The target is a DUF2833 domain-containing protein from the Stenotrophomonas maltophilia group.

Target sequence: MNIVRPTVASDAALLARNLRDQDRREIVALTDESMTSVVETSVAASDKCYTWANEGRVVAIFGVAATDIPEIGCTWMLATDELVTEKDFMFSFGTRFVDEFNSMYPVLENYILPDNYVCLKWLERMGFVFDEPEPFGPHGVPFVRFTRILPCA

Starting minibinder: SSAAYAAYMSDSSSYYREGSPANRAPDFELDPGLSPREQLEDLLEYMERTGKRTRQLDAMRARLRREVAAE

The predicted pose of the binder on its target:
Amino acid sequence: MNIVRPTVASDAALLARNLRDQDRREIVALTDESMTSVVETSVAASDKCYTWANEGRVVAIFGVAATDIPEIGCTWMLATDELVTEKDFMFSFGTRFVDEFNSMYPVLENYILPDNYVCLKWLERMGFVFDEPEPFGPHGVPFVRFTRILPCA
Amino acid sequence: SSAAYAAYMSDSSSYYREGSPANRAPDFELDPGLSPREQLEDLLEYMERTGKRTRQLDAMRARLRREVAAE
Repeated sequence: MNIVRPTVASDAALLARNLRDQDRREIVALTDESMTSVVETSVAASDKCYTWANEGRVVAIFGVAATDIPEIGCTWMLATDELVTEKDFMFSFGTRFVDEFNSMYPVLENYILPDNYVCLKWLERMGFVFDEPEPFGPHGVPFVRFTRILPCA
Repeated sequence: SSAAYAAYMSDSSSYYREGSPANRAPDFELDPGLSPREQLEDLLEYMERTGKRTRQLDAMRARLRREVAAE
């Protein structure tokens, strides 16, 4: 059974052991920190953080954190390869959480590698808009900035 | 998955390359003599005309939309 629940402390290490290669590549492009340190820090920094689990296995952790600009929240998700197998479930819950995060930050923002096709498709379906690729991070690897600006009622 | 872990956003200057389009200061200023609705219209016209998408423009748009909604 696929579920989404608030993140608990043990989730980070379980996810970090099983990060999909695409997410490892994105992390390595930005920092020398260990995978466990990155996931734990991301959870600790987040205002809201949720875990997607399937039959008790951690499939993904995702959340939102403040940035240097008050109107902008950094939304993020890190996952195992099971994300690809279970992508229909990912589409089924996304709007709920993206809307919650946009209620906290009128602009949601982050960066993604241009070849992260599964997550690019999900972001597009959730109403995110993509900038032109640009060098980002300490190694100048090209990333795509994506944003979602709160729709008016 | 989003590329960045949340901690990097607390010091975004270290992640942007010099002259990065997303973090560039815009050559646009709001006219303080206009209403929030008029300022938003000017901002949206500037963004459409120039194609610029920066963090400061996005934040400004979000702030103005909230002000317009509160009128």

All structures and outcomes here come from computation, so "stronger" and "weaker" describe predictions and not measured affinities.

The first design makes the binder substitution Tyr5→Phe and is expected to be a weaker binder than its parent, the starting sequence. Tyr5, in the first helix, lies against the target's Thr31 and Val38. Phenylalanine, which lacks the hydroxyl, settles instead among the target's Ser42, Ala45, Ala65, Cys74 and Trp76. That mostly nonpolar patch looks reasonable for a ring, but the binder's Tyr15 and Tyr16 lose their hydrogen bonds to the target's Gly137 and Tyr111, which may be where the cost lies. The parent stays.

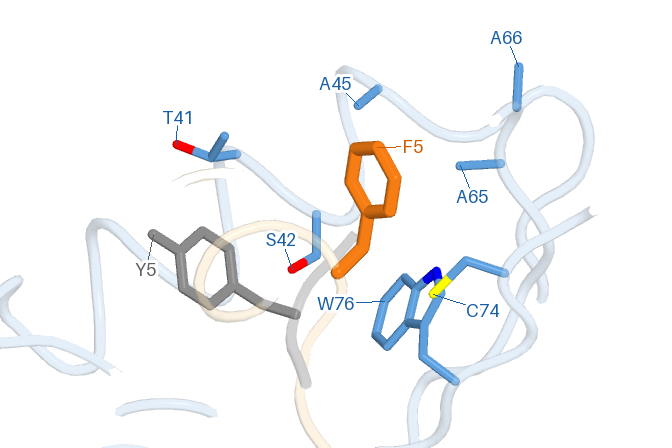
Tyr5→Phe near the target's Ser42, Ala45, Cys74 and Trp76, with the old side chain in gray, the new one in orange and target residues in blue. These views use one predicted model apiece and draw its polar contacts as dashes; the text follows the consensus of the predictions, so the two can differ.

With Asp58→Ile, in the binder's third helix, predicted binding is about the same. Aspartate rests on the target's Val107 and Ile149 and forms a salt bridge with its Arg145. Isoleucine keeps the nonpolar contacts and gives up the bridge, while the binder's Ala22 and Arg53 pick up contacts with Arg145. A better match to the greasy neighbors plausibly offsets the lost charge pair. The substitution is not kept.

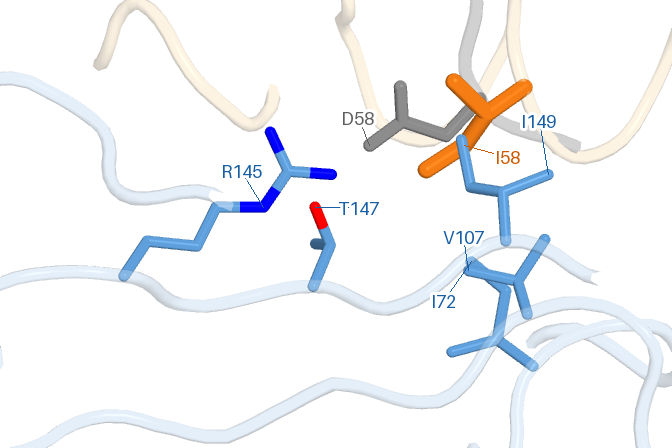
Asp58→Ile beside the target's Val107, Arg145 and Ile149.

Arg53→Ala is expected to give a much weaker binder. From its loop, Arg53 makes a salt bridge with the target's Asp131 and a hydrogen bond with Thr147, despite sitting near the like-charged Arg145. Alanine's methyl group can do neither job. The variant cannot be placed on the target with any confidence, so its contacts are unknown, but the result suggests that this arginine is an anchor.

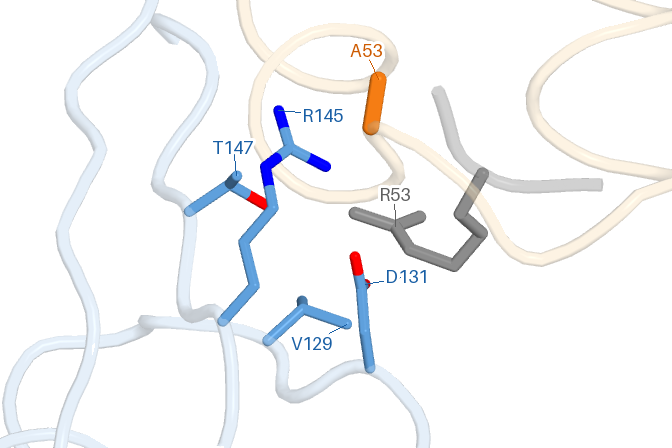
Arg53→Ala, overlaid on the parent's pose, near the target's Asp131, Arg145 and Thr147.

Tyr15→Thr lowers the predicted binding. This loop tyrosine touches the target's Leu30, Phe136, Gly137 and Pro138, and its backbone hydrogen-bonds to that of Gly137. Threonine holds on to none of them consistently, probably because it is too short to cover the same surface. The binder's Tyr8 and Tyr16 also come away from the target's Phe136, so the ring may help seat its neighbors. Tyrosine is retained.

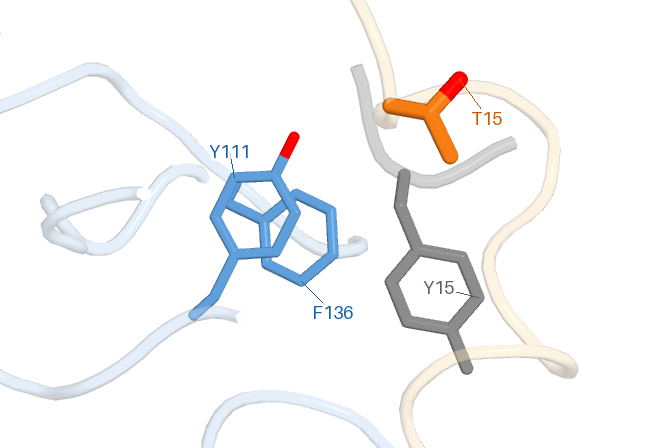
Tyr15→Thr, with the old binder overlaid on the new pose, near the target's Tyr111 and Phe136.

Ala4→Gly leaves the expected binding essentially unchanged. Near the binder's N-terminus, alanine only grazes the target's Leu30, Trp76 and Asn110, and glycine makes similarly faint contacts in that area. The methyl group seems to contribute little, and the parent carries on with alanine.

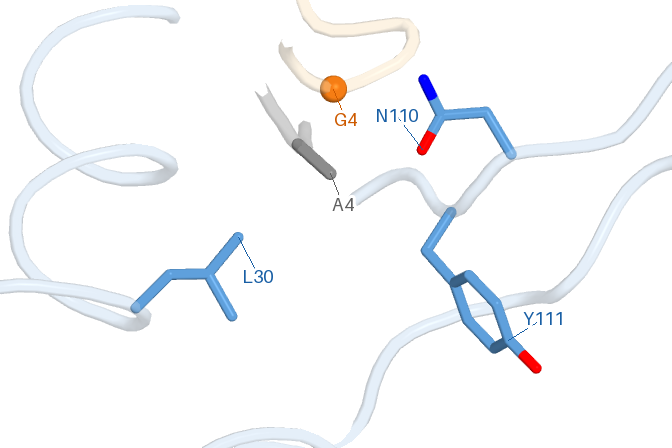
Ala4→Gly near the target's Leu30, Asn110 and Tyr111.

The design with Ser12→Pro is expected to be a stronger binder. Serine, in the loop after the first helix, just brushes the target's Asp68, whereas the proline ring sits properly against it. The binder's Ala6 loses a backbone hydrogen bond to the target's Ser42, apparently an affordable loss. Proline also restricts the backbone, which could steady the loop leading to Tyr15 and Tyr16. This design becomes the parent.

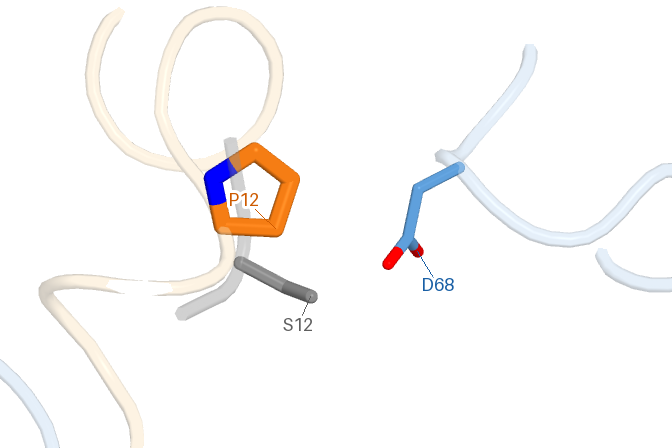
Ser12→Pro next to the target's Asp68.

Predicted binding drops sharply with Tyr16→Leu. The binder's tyrosine lies against the target's Tyr111 and Phe136 and hydrogen-bonds to Tyr111. Leucine still reaches both rings but cannot make the hydrogen bond, and the binder's Pro21 loses touch with the target's Glu134. Being hydrophobic is apparently not enough here. The hydroxyl, the flat aromatic face or both may matter, and this substitution cannot separate them. It is discarded.

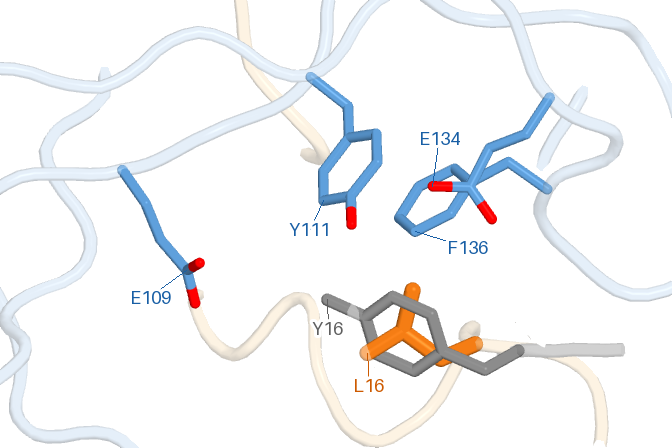
Tyr16→Leu beside the target's Tyr111 and Phe136.

Asp58→Ile, now made in the parent carrying Pro12, is expected to yield a stronger binder. The local exchange is as before: the salt bridge to the target's Arg145 goes, and a branched hydrocarbon sits against Val107 and Ile149. This time, though, the binder's distant Tyr5 gains contacts with the target's Ala45 and Ala65 and a hydrogen bond to the backbone of Ala66. The benefit may therefore come partly from how the whole binder settles, which would explain its dependence on the background. Ile58 joins Pro12 in the parent.

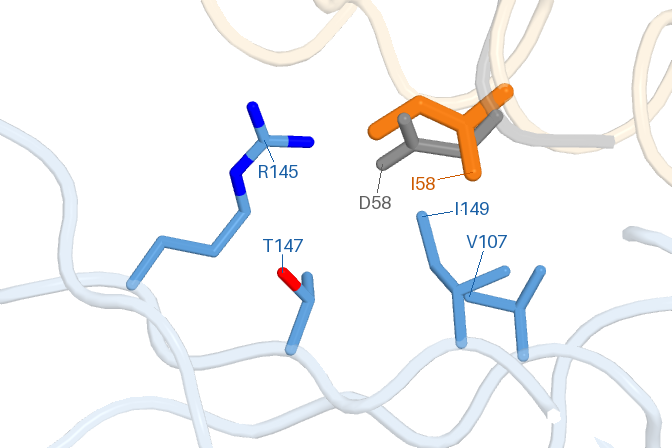
Asp58→Ile in the Pro12 background, with the target's Val107, Arg145 and Ile149.

A much weaker binder is predicted for Ala22→Pro. In this parent the loop alanine touches the target's Arg145, while proline finds no lasting partner. The binder's Ser20 and Pro21 both let go of the target's Glu134, and Tyr15 loses a hydrogen bond to the backbone of the target's Leu30. A second proline directly after Pro21 probably forces a shape that this stretch of loop cannot use, so the parent keeps alanine.

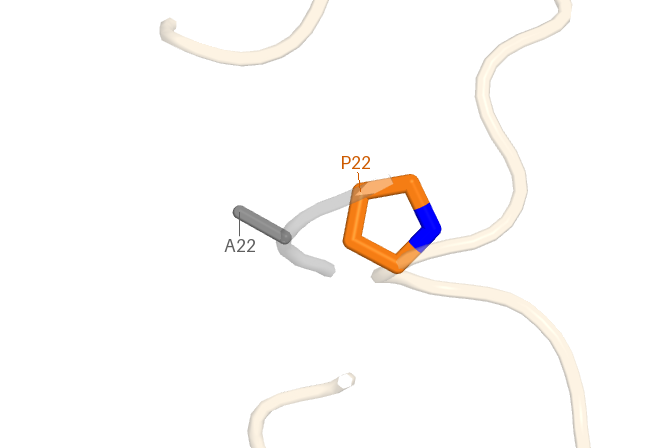
Ala22→Pro, with the old binder overlaid on the new pose and no target residue near enough to draw.

Tyr5→Phe, repeated in the current parent, is expected to bind about equally well. Here tyrosine already occupies the patch formed by the target's Ala45, Ala65, Ala66 and Cys74. Phenylalanine stays in that patch, giving up the hydrogen bond to the Ala66 backbone and adding contacts with Ser42 and Trp76. Unlike in the starting sequence, Tyr15 and Tyr16 of the binder keep their bonds. The hydroxyl appears dispensable in this setting, but removing it gains nothing and Tyr5 remains.

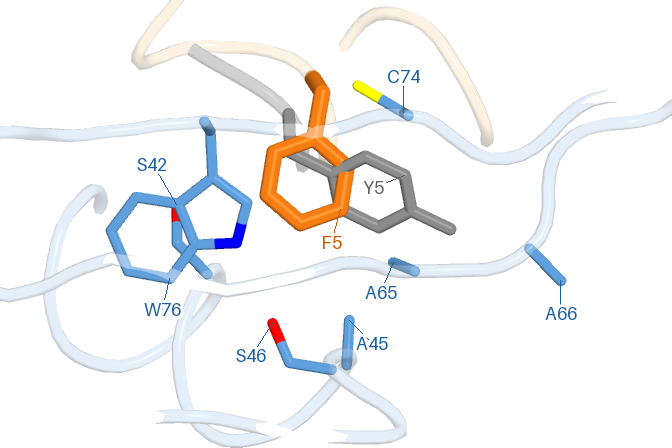
Tyr5→Phe among the target's Ala45, Ala65, Ala66, Cys74 and Trp76.

Tyr15→Asp produces what is expected to be a far weaker binder. Aspartate maintains neither the tyrosine's packing against the target's Leu30 and Phe136 to Pro138 nor its hydrogen bonds to the Leu30 and Gly137 backbones. The binder moves on the target, and its Tyr5 comes away from the target's Ala45, Ala65 and Ala66. A short, charged side chain seems a poor substitute for a broad ring on this largely nonpolar surface. The design is dropped.

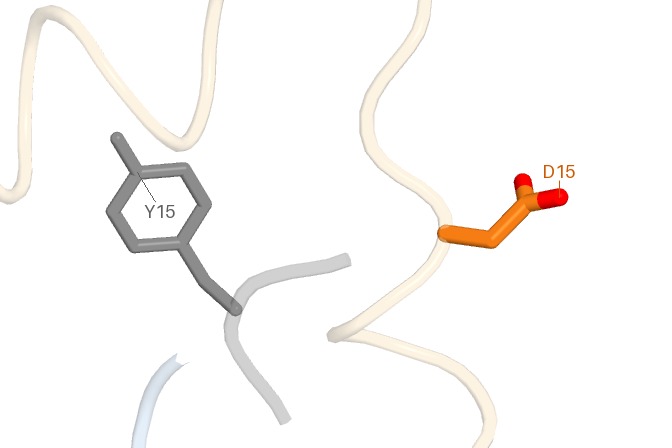
Tyr15→Asp, with the old binder overlaid on the new pose and no target residue within drawing range.

For Thr54→Lys, the prediction is also much weaker binding. Both side chains make only glancing contact with the target's Arg145, and the one notable loss is between the binder's Pro21 and the target's Glu134. The contacts do not explain so large an effect. Extra positive charge near Arg145, or a disturbed loop next to the binder's Arg53, are possibilities. Threonine stays.

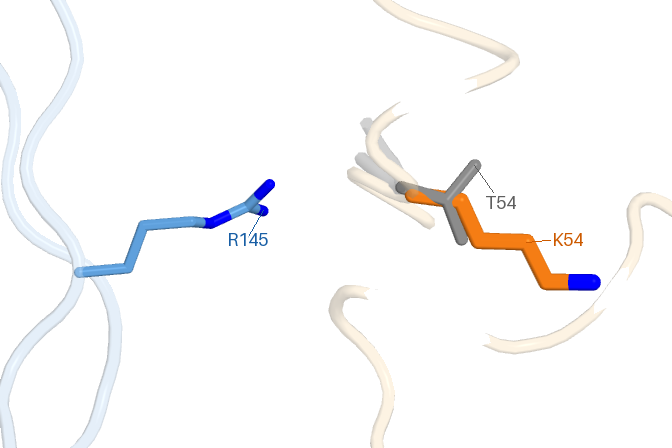
Thr54→Lys near the target's Arg145.

Tyr15→Gln is expected to weaken binding greatly. Glutamine is neutral and longer than aspartate, yet it too fails to hold the target's Leu30 or the Phe136 to Pro138 loop, and the binder's Tyr5 again loses its contacts with the target's Ala45, Ala65 and Ala66. Since threonine, aspartate and glutamine all fare poorly, the likely common cause is the missing aromatic ring more than any particular charge. The parent is unchanged.

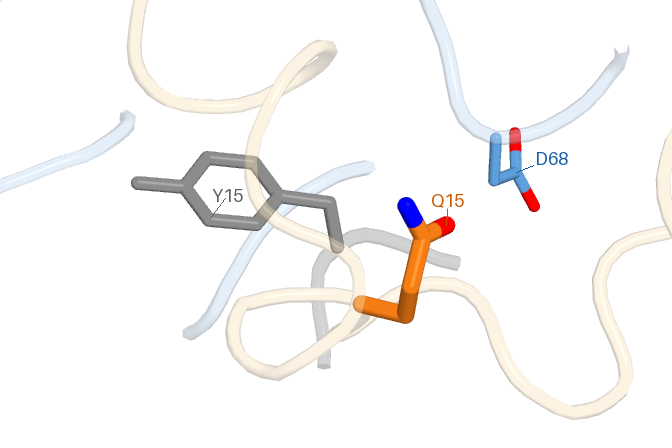
Tyr15→Gln, with the old binder overlaid on the new pose, and the target's Asp68.

Combining Met9→Gly with Arg53→Trp gives a design expected to be a much weaker binder. Met9, in the first helix, leans on the target's Thr67 and Asp68, and glycine leaves no side chain to do so. Trp53 keeps a backbone hydrogen bond to the target's Arg145 and reaches Ile149, but loses the Asp131 salt bridge and the Thr147 hydrogen bond. The binder's Ile58 also loses its contact with Ile149. The result agrees with Arg53→Ala, although the blame cannot be divided between the two substitutions. Neither is kept.

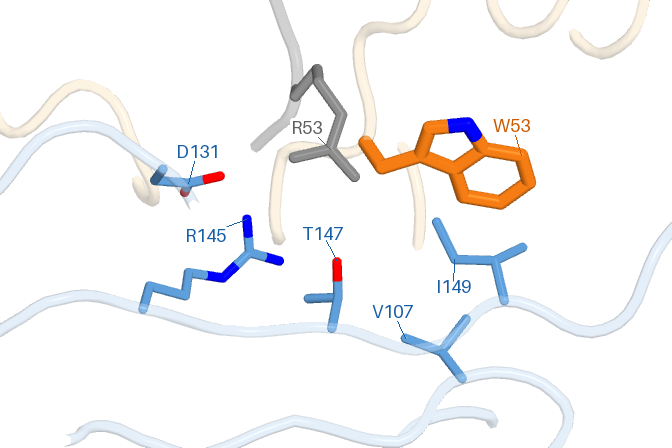
Arg53→Trp near the target's Asp131, Arg145, Thr147 and Ile149.

Pro21→Tyr together with Arg55→His is likewise predicted to bind far more weakly. In the parent, Pro21 rests on the target's Glu134, while Arg55, in the third helix, lies along the target's Ile69 and forms salt bridges with Asp68 and Glu109. Histidine is shorter and mostly uncharged, so it is unlikely to replace those bridges, and tyrosine removes proline's constraint on the loop. No reliable bound arrangement emerges, and either substitution could be responsible. Both are set aside.

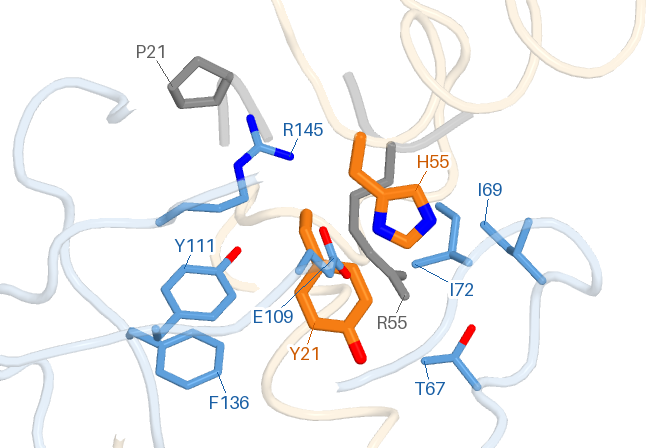
Arg55→His and Pro21→Tyr, with the target's Ile69, Glu109, Phe136 and Arg145.

With Arg17→Trp and Ala22→Ser, the design is expected to be a stronger binder. Arg17 touches only the target's Pro135, whereas tryptophan spreads over Pro135 and Gly140 and hydrogen-bonds to the backbone of Gly137. A flat ring suits such a proline- and glycine-rich loop, where the backbone is accessible. Ser22 keeps alanine's contact with the target's Arg145 and adds hydrogen bonds to Glu134 and Arg145, as a small hydroxyl side chain can between charged groups. Both look helpful, but neither is tested alone. The pair goes into the parent.

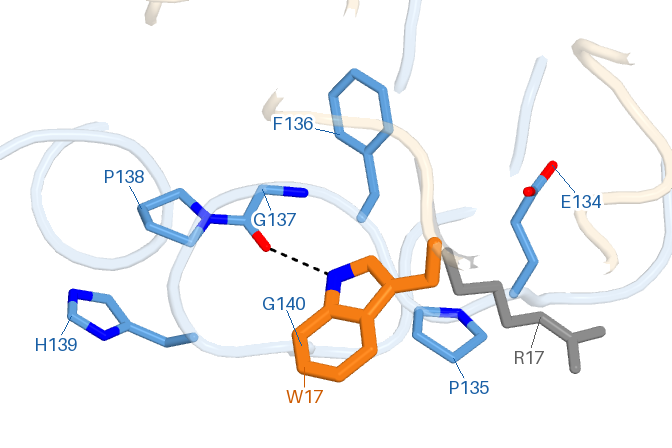
Arg17→Trp along the target's loop from Glu134 to Gly140.

Ala3→Asp plus Tyr5→Glu is expected to make a far weaker binder. Ala3 sits against the target's Glu26 and Ile27, and Tyr5 against Ala45, Ala65 and Cys74, with its hydrogen bond to the Ala66 backbone. Neither acidic replacement keeps a stable contact. The binder repositions, and its Ser1 loses a backbone hydrogen bond to the target's Met77. Repulsion from Glu26 and the cost of burying a carboxylate in a nonpolar patch are both plausible causes, and the parent is retained.

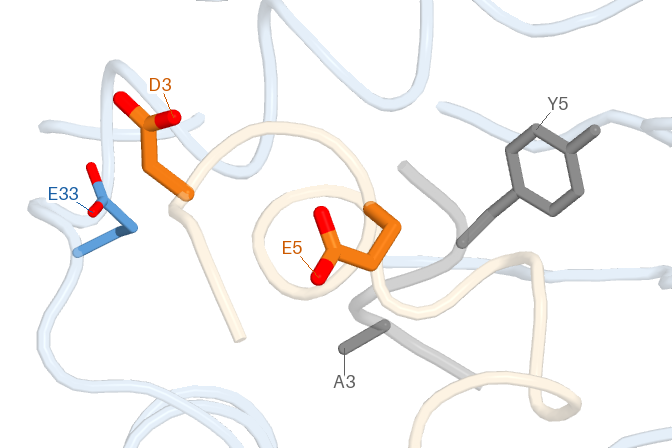
Tyr5→Glu and Ala3→Asp, with the old binder overlaid on the new pose, and the target's Glu33.

The best design overall carries Ser12→Pro, Arg17→Trp, Ala22→Ser and Asp58→Ile. It is expected to be a much stronger binder than the starting sequence, and its interface is modelled with confidence.

Final minibinder: SSAAYAAYMSDPSSYYWEGSPSNRAPDFELDPGLSPREQLEDLLEYMERTGKRTRQLIAMRARLRREVAAE

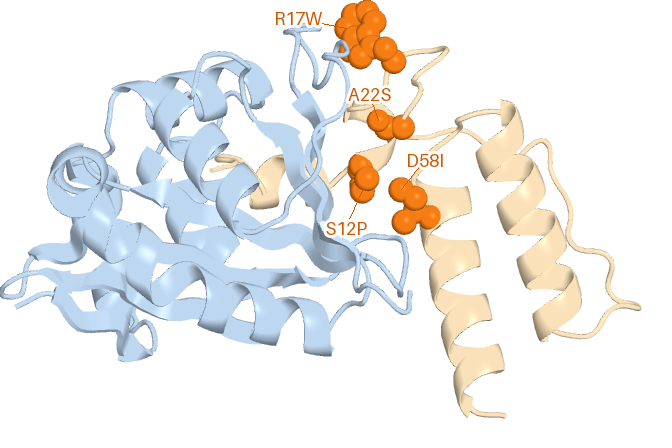
The final complex, with the target in pale blue, the binder in pale orange and the side chains that differ from the start as orange spheres.

For this target, the predictions favor aromatic residues along the loop from Pro135 to Gly140: binder Tyr15 linking that loop to the target's Leu30, and Tyr16 against Phe136 and hydrogen-bonded to Tyr111. Trp17 is favored together with Ser22, which bonds to the target's Glu134 and Arg145. They also favor proline at binder position 12, a ring at position 5 for the target's Ala45, Ala65 and Cys74 patch and, with Pro12 present, isoleucine at 58 against the target's Val107 and Ile149. Arg53 is worth preserving for the target's Asp131 and Thr147, as is probably Arg55 for Asp68 and Glu109, though it is only changed in a pair. The predictions argue against smaller polar residues at binder position 15, leucine at 16, proline at 22, lysine at 54, and acidic residues placed together at 3 and 5.